# Design review: a nanobody against a probable thioredoxin

The target is a probable thioredoxin from Euryarchaeota, and the binder is a nanobody (VHH). All structures and effects on binding here are computed, not measured, and may be mistaken.

Target sequence: MVVKIEVFTSPTCPYCPMAIEVVDEAKKEFGDKIDVEKIDIMVDREKAIDYGLMAVPAIAINGVVRFVGAPGREELFEAISDEIE

Starting design: QVQLVESGGGLVQAGGSLRLSCAASGFTSDIYTTGWYRQAPGKQRELVAAIDSDGDTEYGDSVKGRFTISRGNAKNTVYLQMNSLSVEDTAVYYCARLDLVESPDGPGFYRFYWGQGTQVTVSS

A model of the two together, with the target as the first chain:
């Protein structure tokens, strides 16, 4: 069972690198248990509409937006662990 | 209410120039980025240029050296000067803005807004 992580960013968003960094840390920790996709919300506007997103950075887990803004490492890891179990 | 209004699009011959404007109103954040994206038929939207509230700029690789983004003296209008246009520049050009939203109770984020787009057509 693979948990899908989607991180929504924009190239010009100053807080987006922080979200990417914590998601990259999650990929190192959870390995093959998670699948990470990085989505430029300014390019993929249809995904923004589908998820009802108006803000970046944001992180969705298994198709549900769980974070707006870059979460802390502990917050993200706990949310991912809950989905694995 | 917040608004982004693009203007300046149109038909131009290859080698020519156009200047696009994006007028912003109703925004209250002091920390923001305004930019231009474009979408040609059958292609994904791509970054053209962006300028932040400090005046720092960023350009897409395909437009470097030809396009210049700037902000007007009143700072509520952003301009895109497009020189040396070619048919590959034909697209709908969208103004986009990212505003910082600070939260004392959580992480900050940027809210994004789009204009309606303005057509640029470059003829050979």
């Amino acid at each position: 069972m693979v948990v899908k992580i989607e991180v929504f960013t924009s190239p010009t968003c100053p807080y987006c690198p922080m979200a990417i960094e914590v998601v990259d840390e999650a990929k190192k920790e959870f390995g093959d248990k998670i699948d990470v996709e990085k989505i430029d919300i300014m390019v993929d506007r249809e995904k923004a509409i589908d998820y009802g997103l108006m803000a970046v950075p944001a992180i969705a887990i298994n198709g549900v937006v769980r974070f707006v803004g870059a979460p802390g490492r502990e917050e993200l890891f706990e949310a991912i662990s809950d989905e694995i179990e | 209410q917040v608004q982004l209004v693009e203007s300046g699009g149109g038909l131009v011959q290859a080698g020519g120039s156009l200047r696009l404007s994006c007028a912003a109103s109703g925004f209250t954040s002091d920390i923001y980025t305004t930019g231009w994206y474009r979408q040609a038929p059958g292609k994904q939207r791509e970054l053209v240029a962006a300028i932040d509230s400090d005046g720092d700029t960023e350009y897409g690789d395909s437009v470097k050296g030809r396009f210049t983004i700037s902000r007007g003296n009143a700072k509520n209008t952003v301009y895109l000067q497009m020189n040396s246009l070619s048919v590959e520049d034909t697209a709908v050009y969208y103004c986009a803005r990212l505003d910082l939203v600070e939260s004392p109770d959580g992480p900050g984020f940027y809210r994004f807004y789009w204009g309606q787009g303005t057509q640029v057509t470059v003829s050979s």

Numbering is sequential along each chain and follows no antibody scheme. The starting design sits mainly on its CDR3 loop. Binder Y110 and F112 form backbone hydrogen bonds with target V56 and M54, respectively. The Y110 ring lies against target P14 and Y15, while F112 meets a hydrophobic patch of target I41 and L53 through V56.

Nearby, binder L98 touches target T12, L100 meets target Y15, P107 covers target G69 and A70, and F109 rests on target A55 and V68. Framework residues Y37, Q44 and W114 reach the stretch from target M42 to R45, and binder R45 sits close to the like charge of target R45.

## The CDR3 loop and its surroundings

The first variant, A96→W, leaves predicted binding about the same. Alanine only grazes target M42, whereas tryptophan lies against both M42 and T12, and binder L98 shifts from target T12 to C13. The added bulk brings no evident benefit, so the starting design stays.

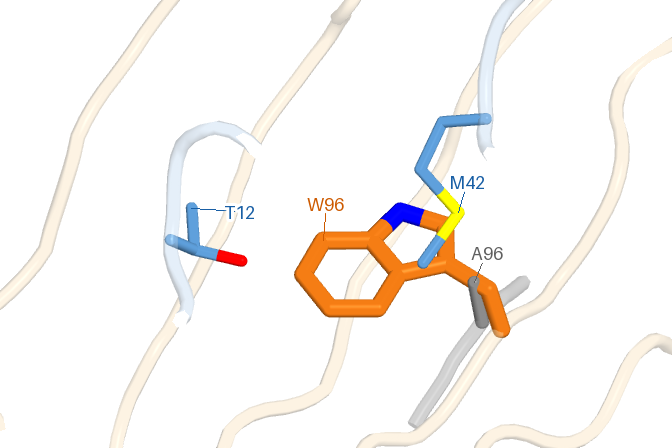
A96→W beside target T12 and M42, with the old side chain in gray, the new one in orange and target residues in blue. Dashes in these pictures mark polar contacts in a single prediction; some don't hold up in repeat predictions, and the text doesn't count them.

E58→D + F109→W scores level with the starting design and is not kept. The shorter acid at CDR2 position 58 loses a faint contact with target T12, and the larger ring at 109 still meets target A55 and V68. Binder P107 trades target G69 and A70 for packing and a backbone hydrogen bond with target Y15, while binder A96 settles against target M42. These gains and losses may cancel.

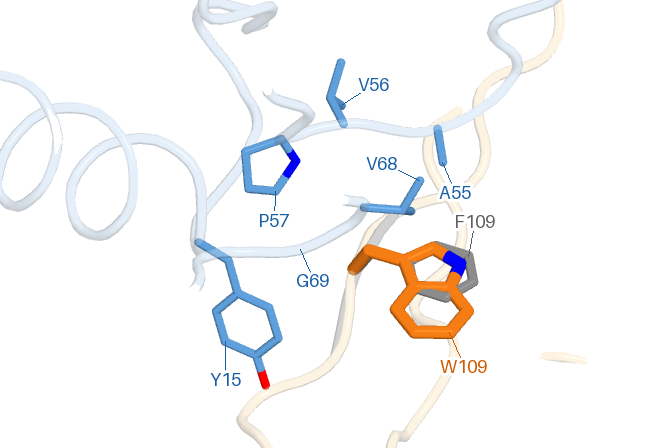
F109→W among target Y15, A55, V56 and V68.

G108→S + F112→Y is expected to enhance affinity. Serine rests on target Y15, which glycine only brushes. Tyrosine keeps the backbone bond to target M54, gives up contact with target V56, reaches target M42 and adds a hydrogen bond to the backbone of target L53. Binder L98 also moves from target T12 to C13. A ring with a polar tip plausibly suits a hydrophobic patch with accessible backbone, though either substitution could supply the gain. Both are carried forward.

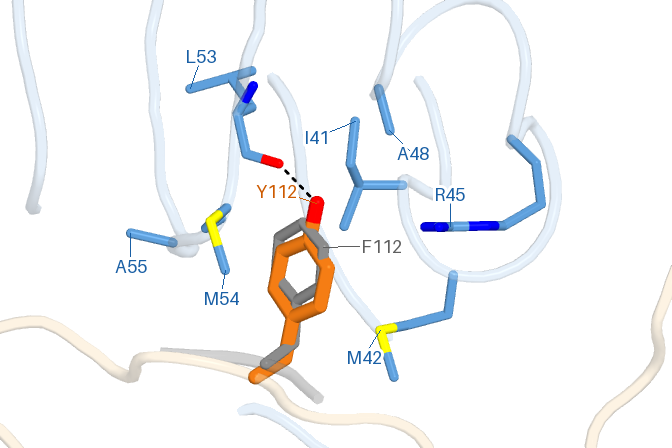
F112→Y with target I41, M42, L53, M54 and A55.

With L98→T + L100→M, predicted binding is much weaker than for the best design so far. The leucines contact target C13 and Y15, respectively, but the variant cannot be placed reliably, so its contacts are unknown. Shorter, more polar threonine may cover the cysteine poorly, although its effect cannot be separated from that of methionine.

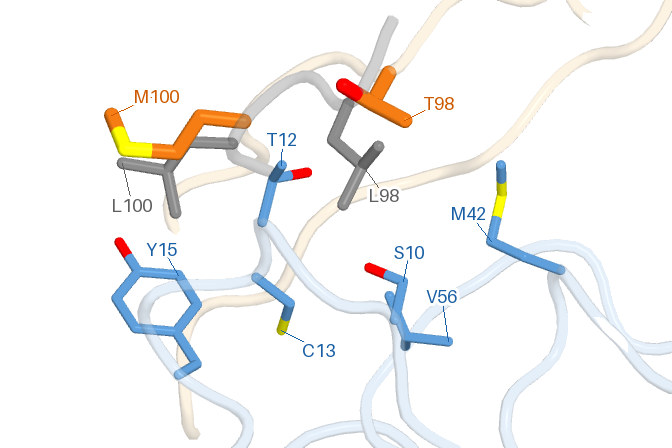
L98→T + L100→M near target T12, C13, Y15 and M42.

Y110→W scores far below the best design so far. Tyrosine combines packing against target P14 and Y15 with the backbone bond to target V56, and tryptophan yields no dependable binding geometry. The fused ring is probably too large to preserve that arrangement.

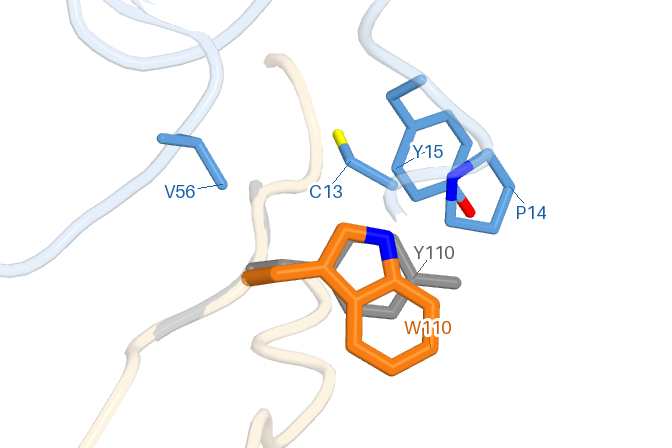
Y110→W beside target C13, P14, Y15 and V56.

A50→S + Y112→M makes little difference to predicted binding and is not adopted. Position 50 skims target T12 with either side chain. Methionine retains target I41, M42 and M54, including the backbone bond, but loses target A55 and both interactions with target L53. Binder L98 also leaves target C13. The L53 hydrogen bond thus appears dispensable, and hydrophobic coverage extending to target M42 may matter more.

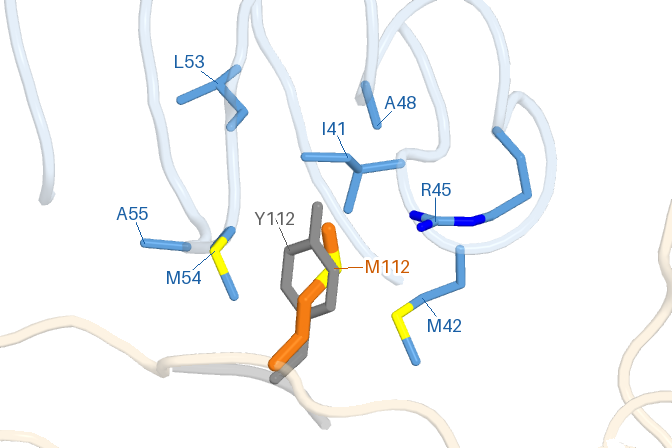
Y112→M with target I41, M42, L53 and M54.

L98→M + Y110→P is expected to reduce affinity sharply. The original residues cover target C13, P14 and Y15, and no trustworthy complex emerges for their replacements. Proline lacks both an aromatic ring and a backbone NH, so it could disrupt the packing and the pairing with target V56. Methionine may contribute too.

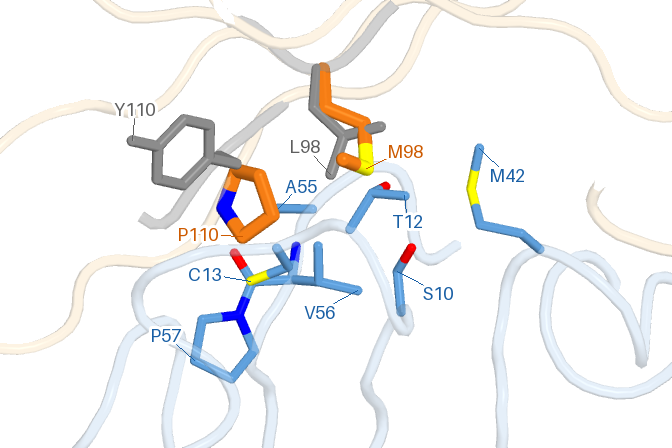
L98→M + Y110→P laid onto the earlier design's pose, near target T12, C13, A55 and V56.

For F109→Y, predicted binding is essentially unchanged. Either ring lies against target A55 and V68, and the hydroxyl gains no evident partner. Phenylalanine stays.

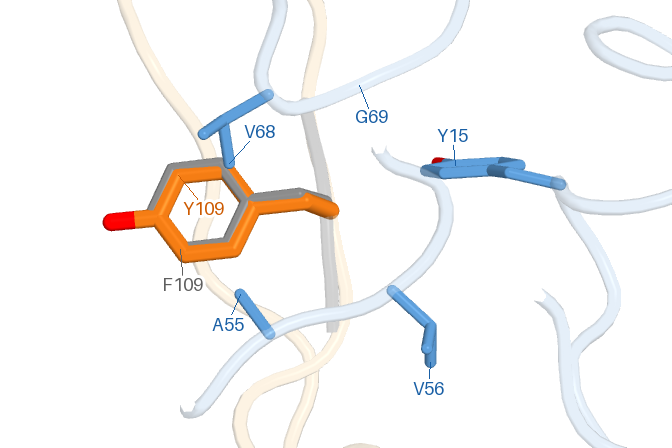
F109→Y beside target A55, V56, V68 and G69.

Y110→F scores on a par with the best design so far and is not taken up here. Phenylalanine preserves the contacts with target P14 and Y15 and the backbone bond to target V56, while binder R111 gains contact with target M54. The tyrosine hydroxyl seems to add little.

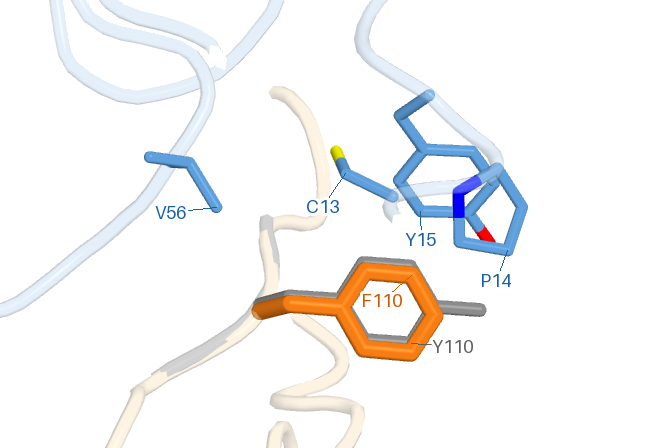
Y110→F with target C13, P14, Y15 and V56.

## CDR2 and CDR3 around target P11 to Y15

E58→H + L100→V has no clear effect on predicted binding, and neither substitution is kept. Glutamate grazes target P11 and T12, while histidine makes no lasting contact. Valine still reaches target Y15, suggesting that a smaller aliphatic side chain suffices at 100.

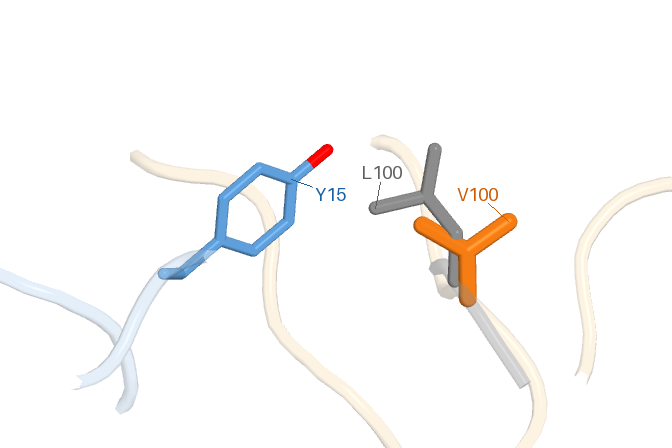
L100→V next to target Y15.

Predicted binding is far weaker with L100→I + F109→D. Leucine touches target Y15 and phenylalanine covers target A55 and V68, but the variant's placement is uncertain. Since valine is tolerated at 100, the likelier cause is a charged aspartate facing nonpolar side chains, though the pair does not isolate it.

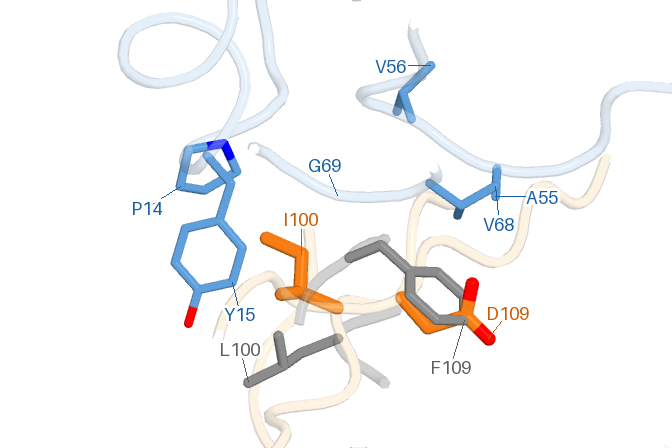
L100→I + F109→D laid onto the earlier design's pose, with target Y15, A55 and V68.

E58→W scores above the best design so far. Where glutamate only skirts target P11 and T12, tryptophan packs against T12. Its broad ring probably supplies a contact surface that glutamate, aspartate and histidine cannot. W58 is carried forward alongside S108 and Y112.

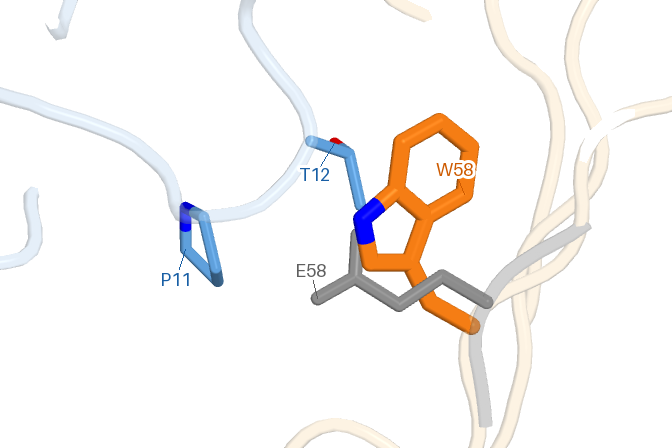
E58→W beside target P11 and T12.

With Y110→R + Y112→F, affinity is expected to fall steeply, and the new contacts cannot be modelled with confidence. Phenylalanine removes the hydroxyl available to target L53, but it sits stably in the starting design. Suspicion therefore falls mainly on arginine, a flexible, charged replacement for the ring against target P14 and Y15.

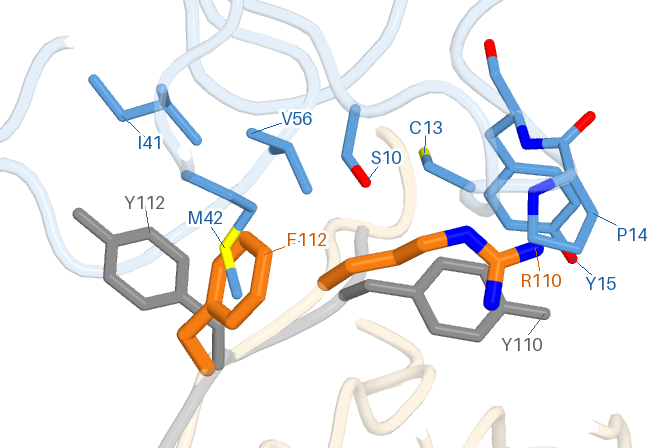
Y110→R + Y112→F laid onto the earlier design's pose, near target P14, Y15, I41 and M42.

Y110→H makes predicted binding much weaker. Histidine keeps the contacts with target P14 and Y15 and the backbone bond to target V56, so the contacts do not explain the loss. A smaller, more polar ring may match this surface less well than tyrosine or phenylalanine.

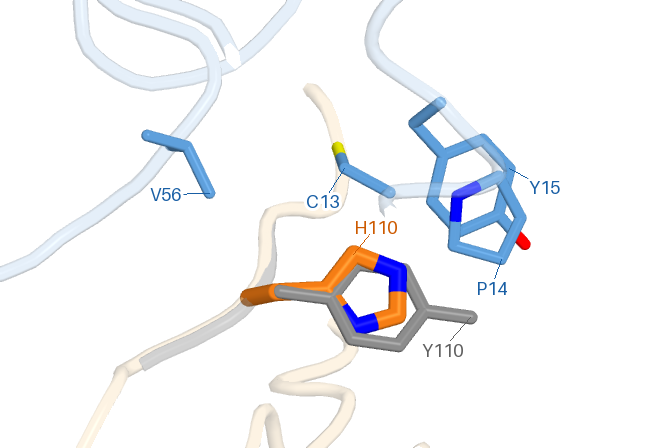
Y110→H among target C13, P14, Y15 and V56.

## CDR1 and CDR3 at target P14 and M54

R111→F is expected to reduce affinity. Arginine lightly touches target M54 and A55, and phenylalanine makes firmer contact with M54, which does not account for the decline. Arginine may instead help through the loop's shape or its exposure to water.

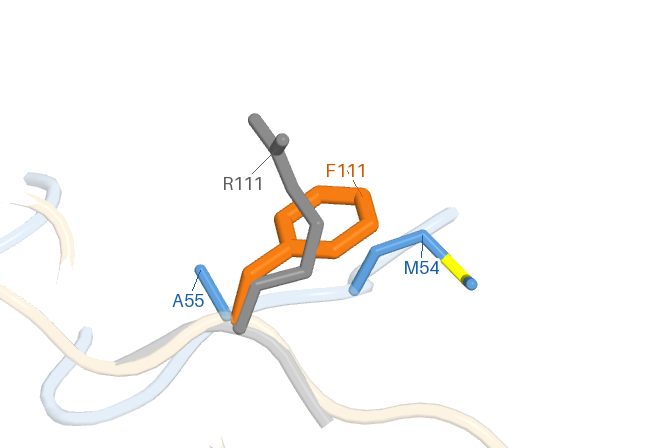
R111→F beside target M54 and A55.

For T33→V + Y110→F, predicted binding is stronger. In CDR1, threonine contacts target T12, whereas valine meets the nonpolar ring of target P14. F110 keeps the tyrosine's interactions, and binder L47 and A50 gain contact with target T12. Y110→F alone is neutral in an earlier design, which points to valine or the combination, perhaps through closer hydrophobic packing around this target loop. Both substitutions are carried forward.

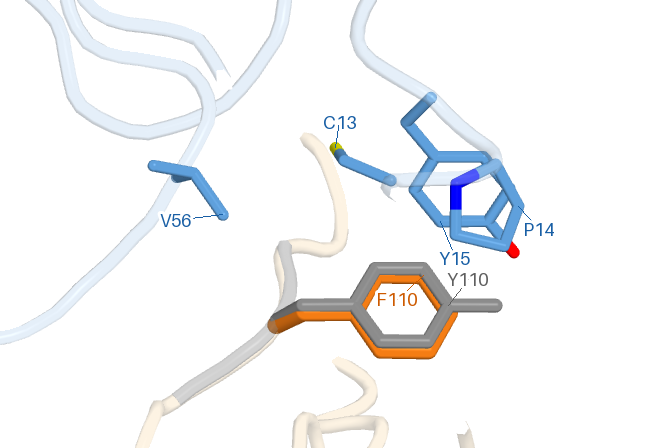
Y110→F against target C13, P14, Y15 and V56.

F109→Y + R111→Y scores far below the best design so far, and the binder adopts a different pose. Position 109 moves from target A55 and V68 to target M54 and A55, while position 111 loses its light contact with the latter pair. Because F109→Y is neutral earlier, losing arginine is the more plausible cause.

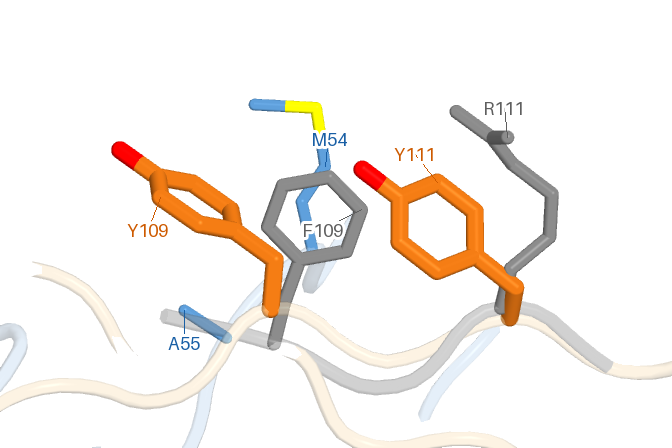
F109→Y + R111→Y near target M54 and A55, with the old binder laid onto the new pose.

F109→Y + R111→S is expected to reduce affinity greatly. No reliable pose remains to show whether the contacts with target M54, A55 and V68 survive. Variants with small and large replacements at 111 both fare poorly, suggesting a role for arginine beyond its slight contacts.

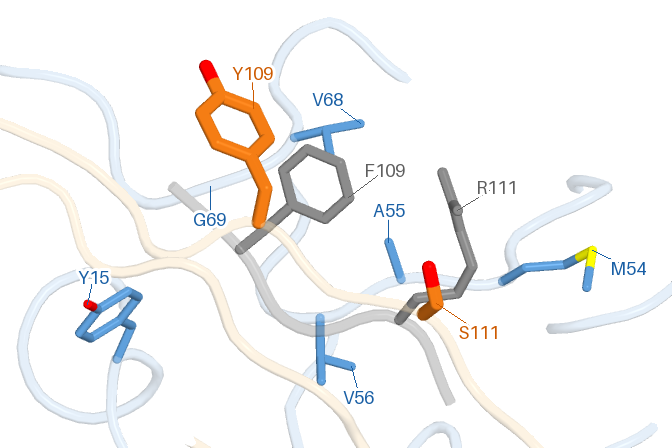
F109→Y + R111→S laid onto the earlier design's pose, with target M54, A55 and V68.

## The whole interface

The best design overall carries T33→V + E58→W + G108→S + Y110→F + F112→Y. Its predicted binding is far stronger than that of the starting design, and its interface is modelled with confidence.

Final design: QVQLVESGGGLVQAGGSLRLSCAASGFTSDIYVTGWYRQAPGKQRELVAAIDSDGDTWYGDSVKGRFTISRGNAKNTVYLQMNSLSVEDTAVYYCARLDLVESPDGPSFFRYYWGQGTQVTVSS

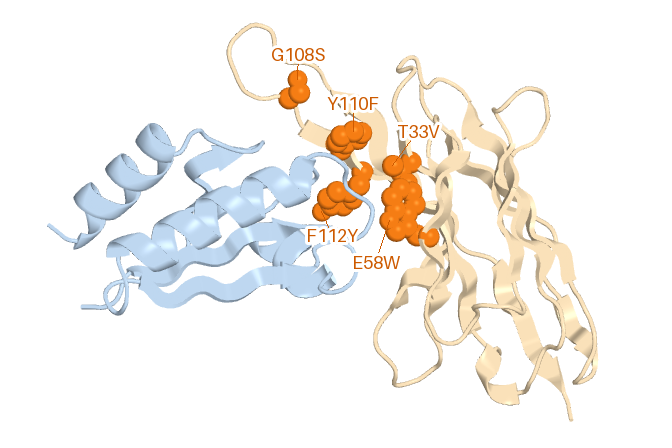
The final complex, with the target in pale blue, the binder in pale orange and side chains that differ from the start as orange spheres.

The predictions favor a CDR3 that pairs its backbone with target M54 and V56 and surrounds those bonds with largely hydrophobic packing. Binder position 110 suits phenylalanine or tyrosine against target P14 and Y15. Position 112 suits tyrosine or methionine across target I41, M42 and M54, and position 109 accepts phenylalanine, tyrosine or tryptophan over target A55 and V68.

Around target T12 to Y15, the favored binder residues are a broad tryptophan at 58, leucine at 98 and leucine or valine at 100. Valine at 33 and serine at 108 are also favored, although each is supported only as part of a pair. Arginine is best retained at 111 despite its sparse contacts.

The predictions argue against tryptophan or histidine at 110 and phenylalanine at 111. With less certainty, because the evidence comes from paired substitutions, they also disfavor proline or arginine at 110, aspartate at 109, tyrosine or serine at 111, and replacing L98.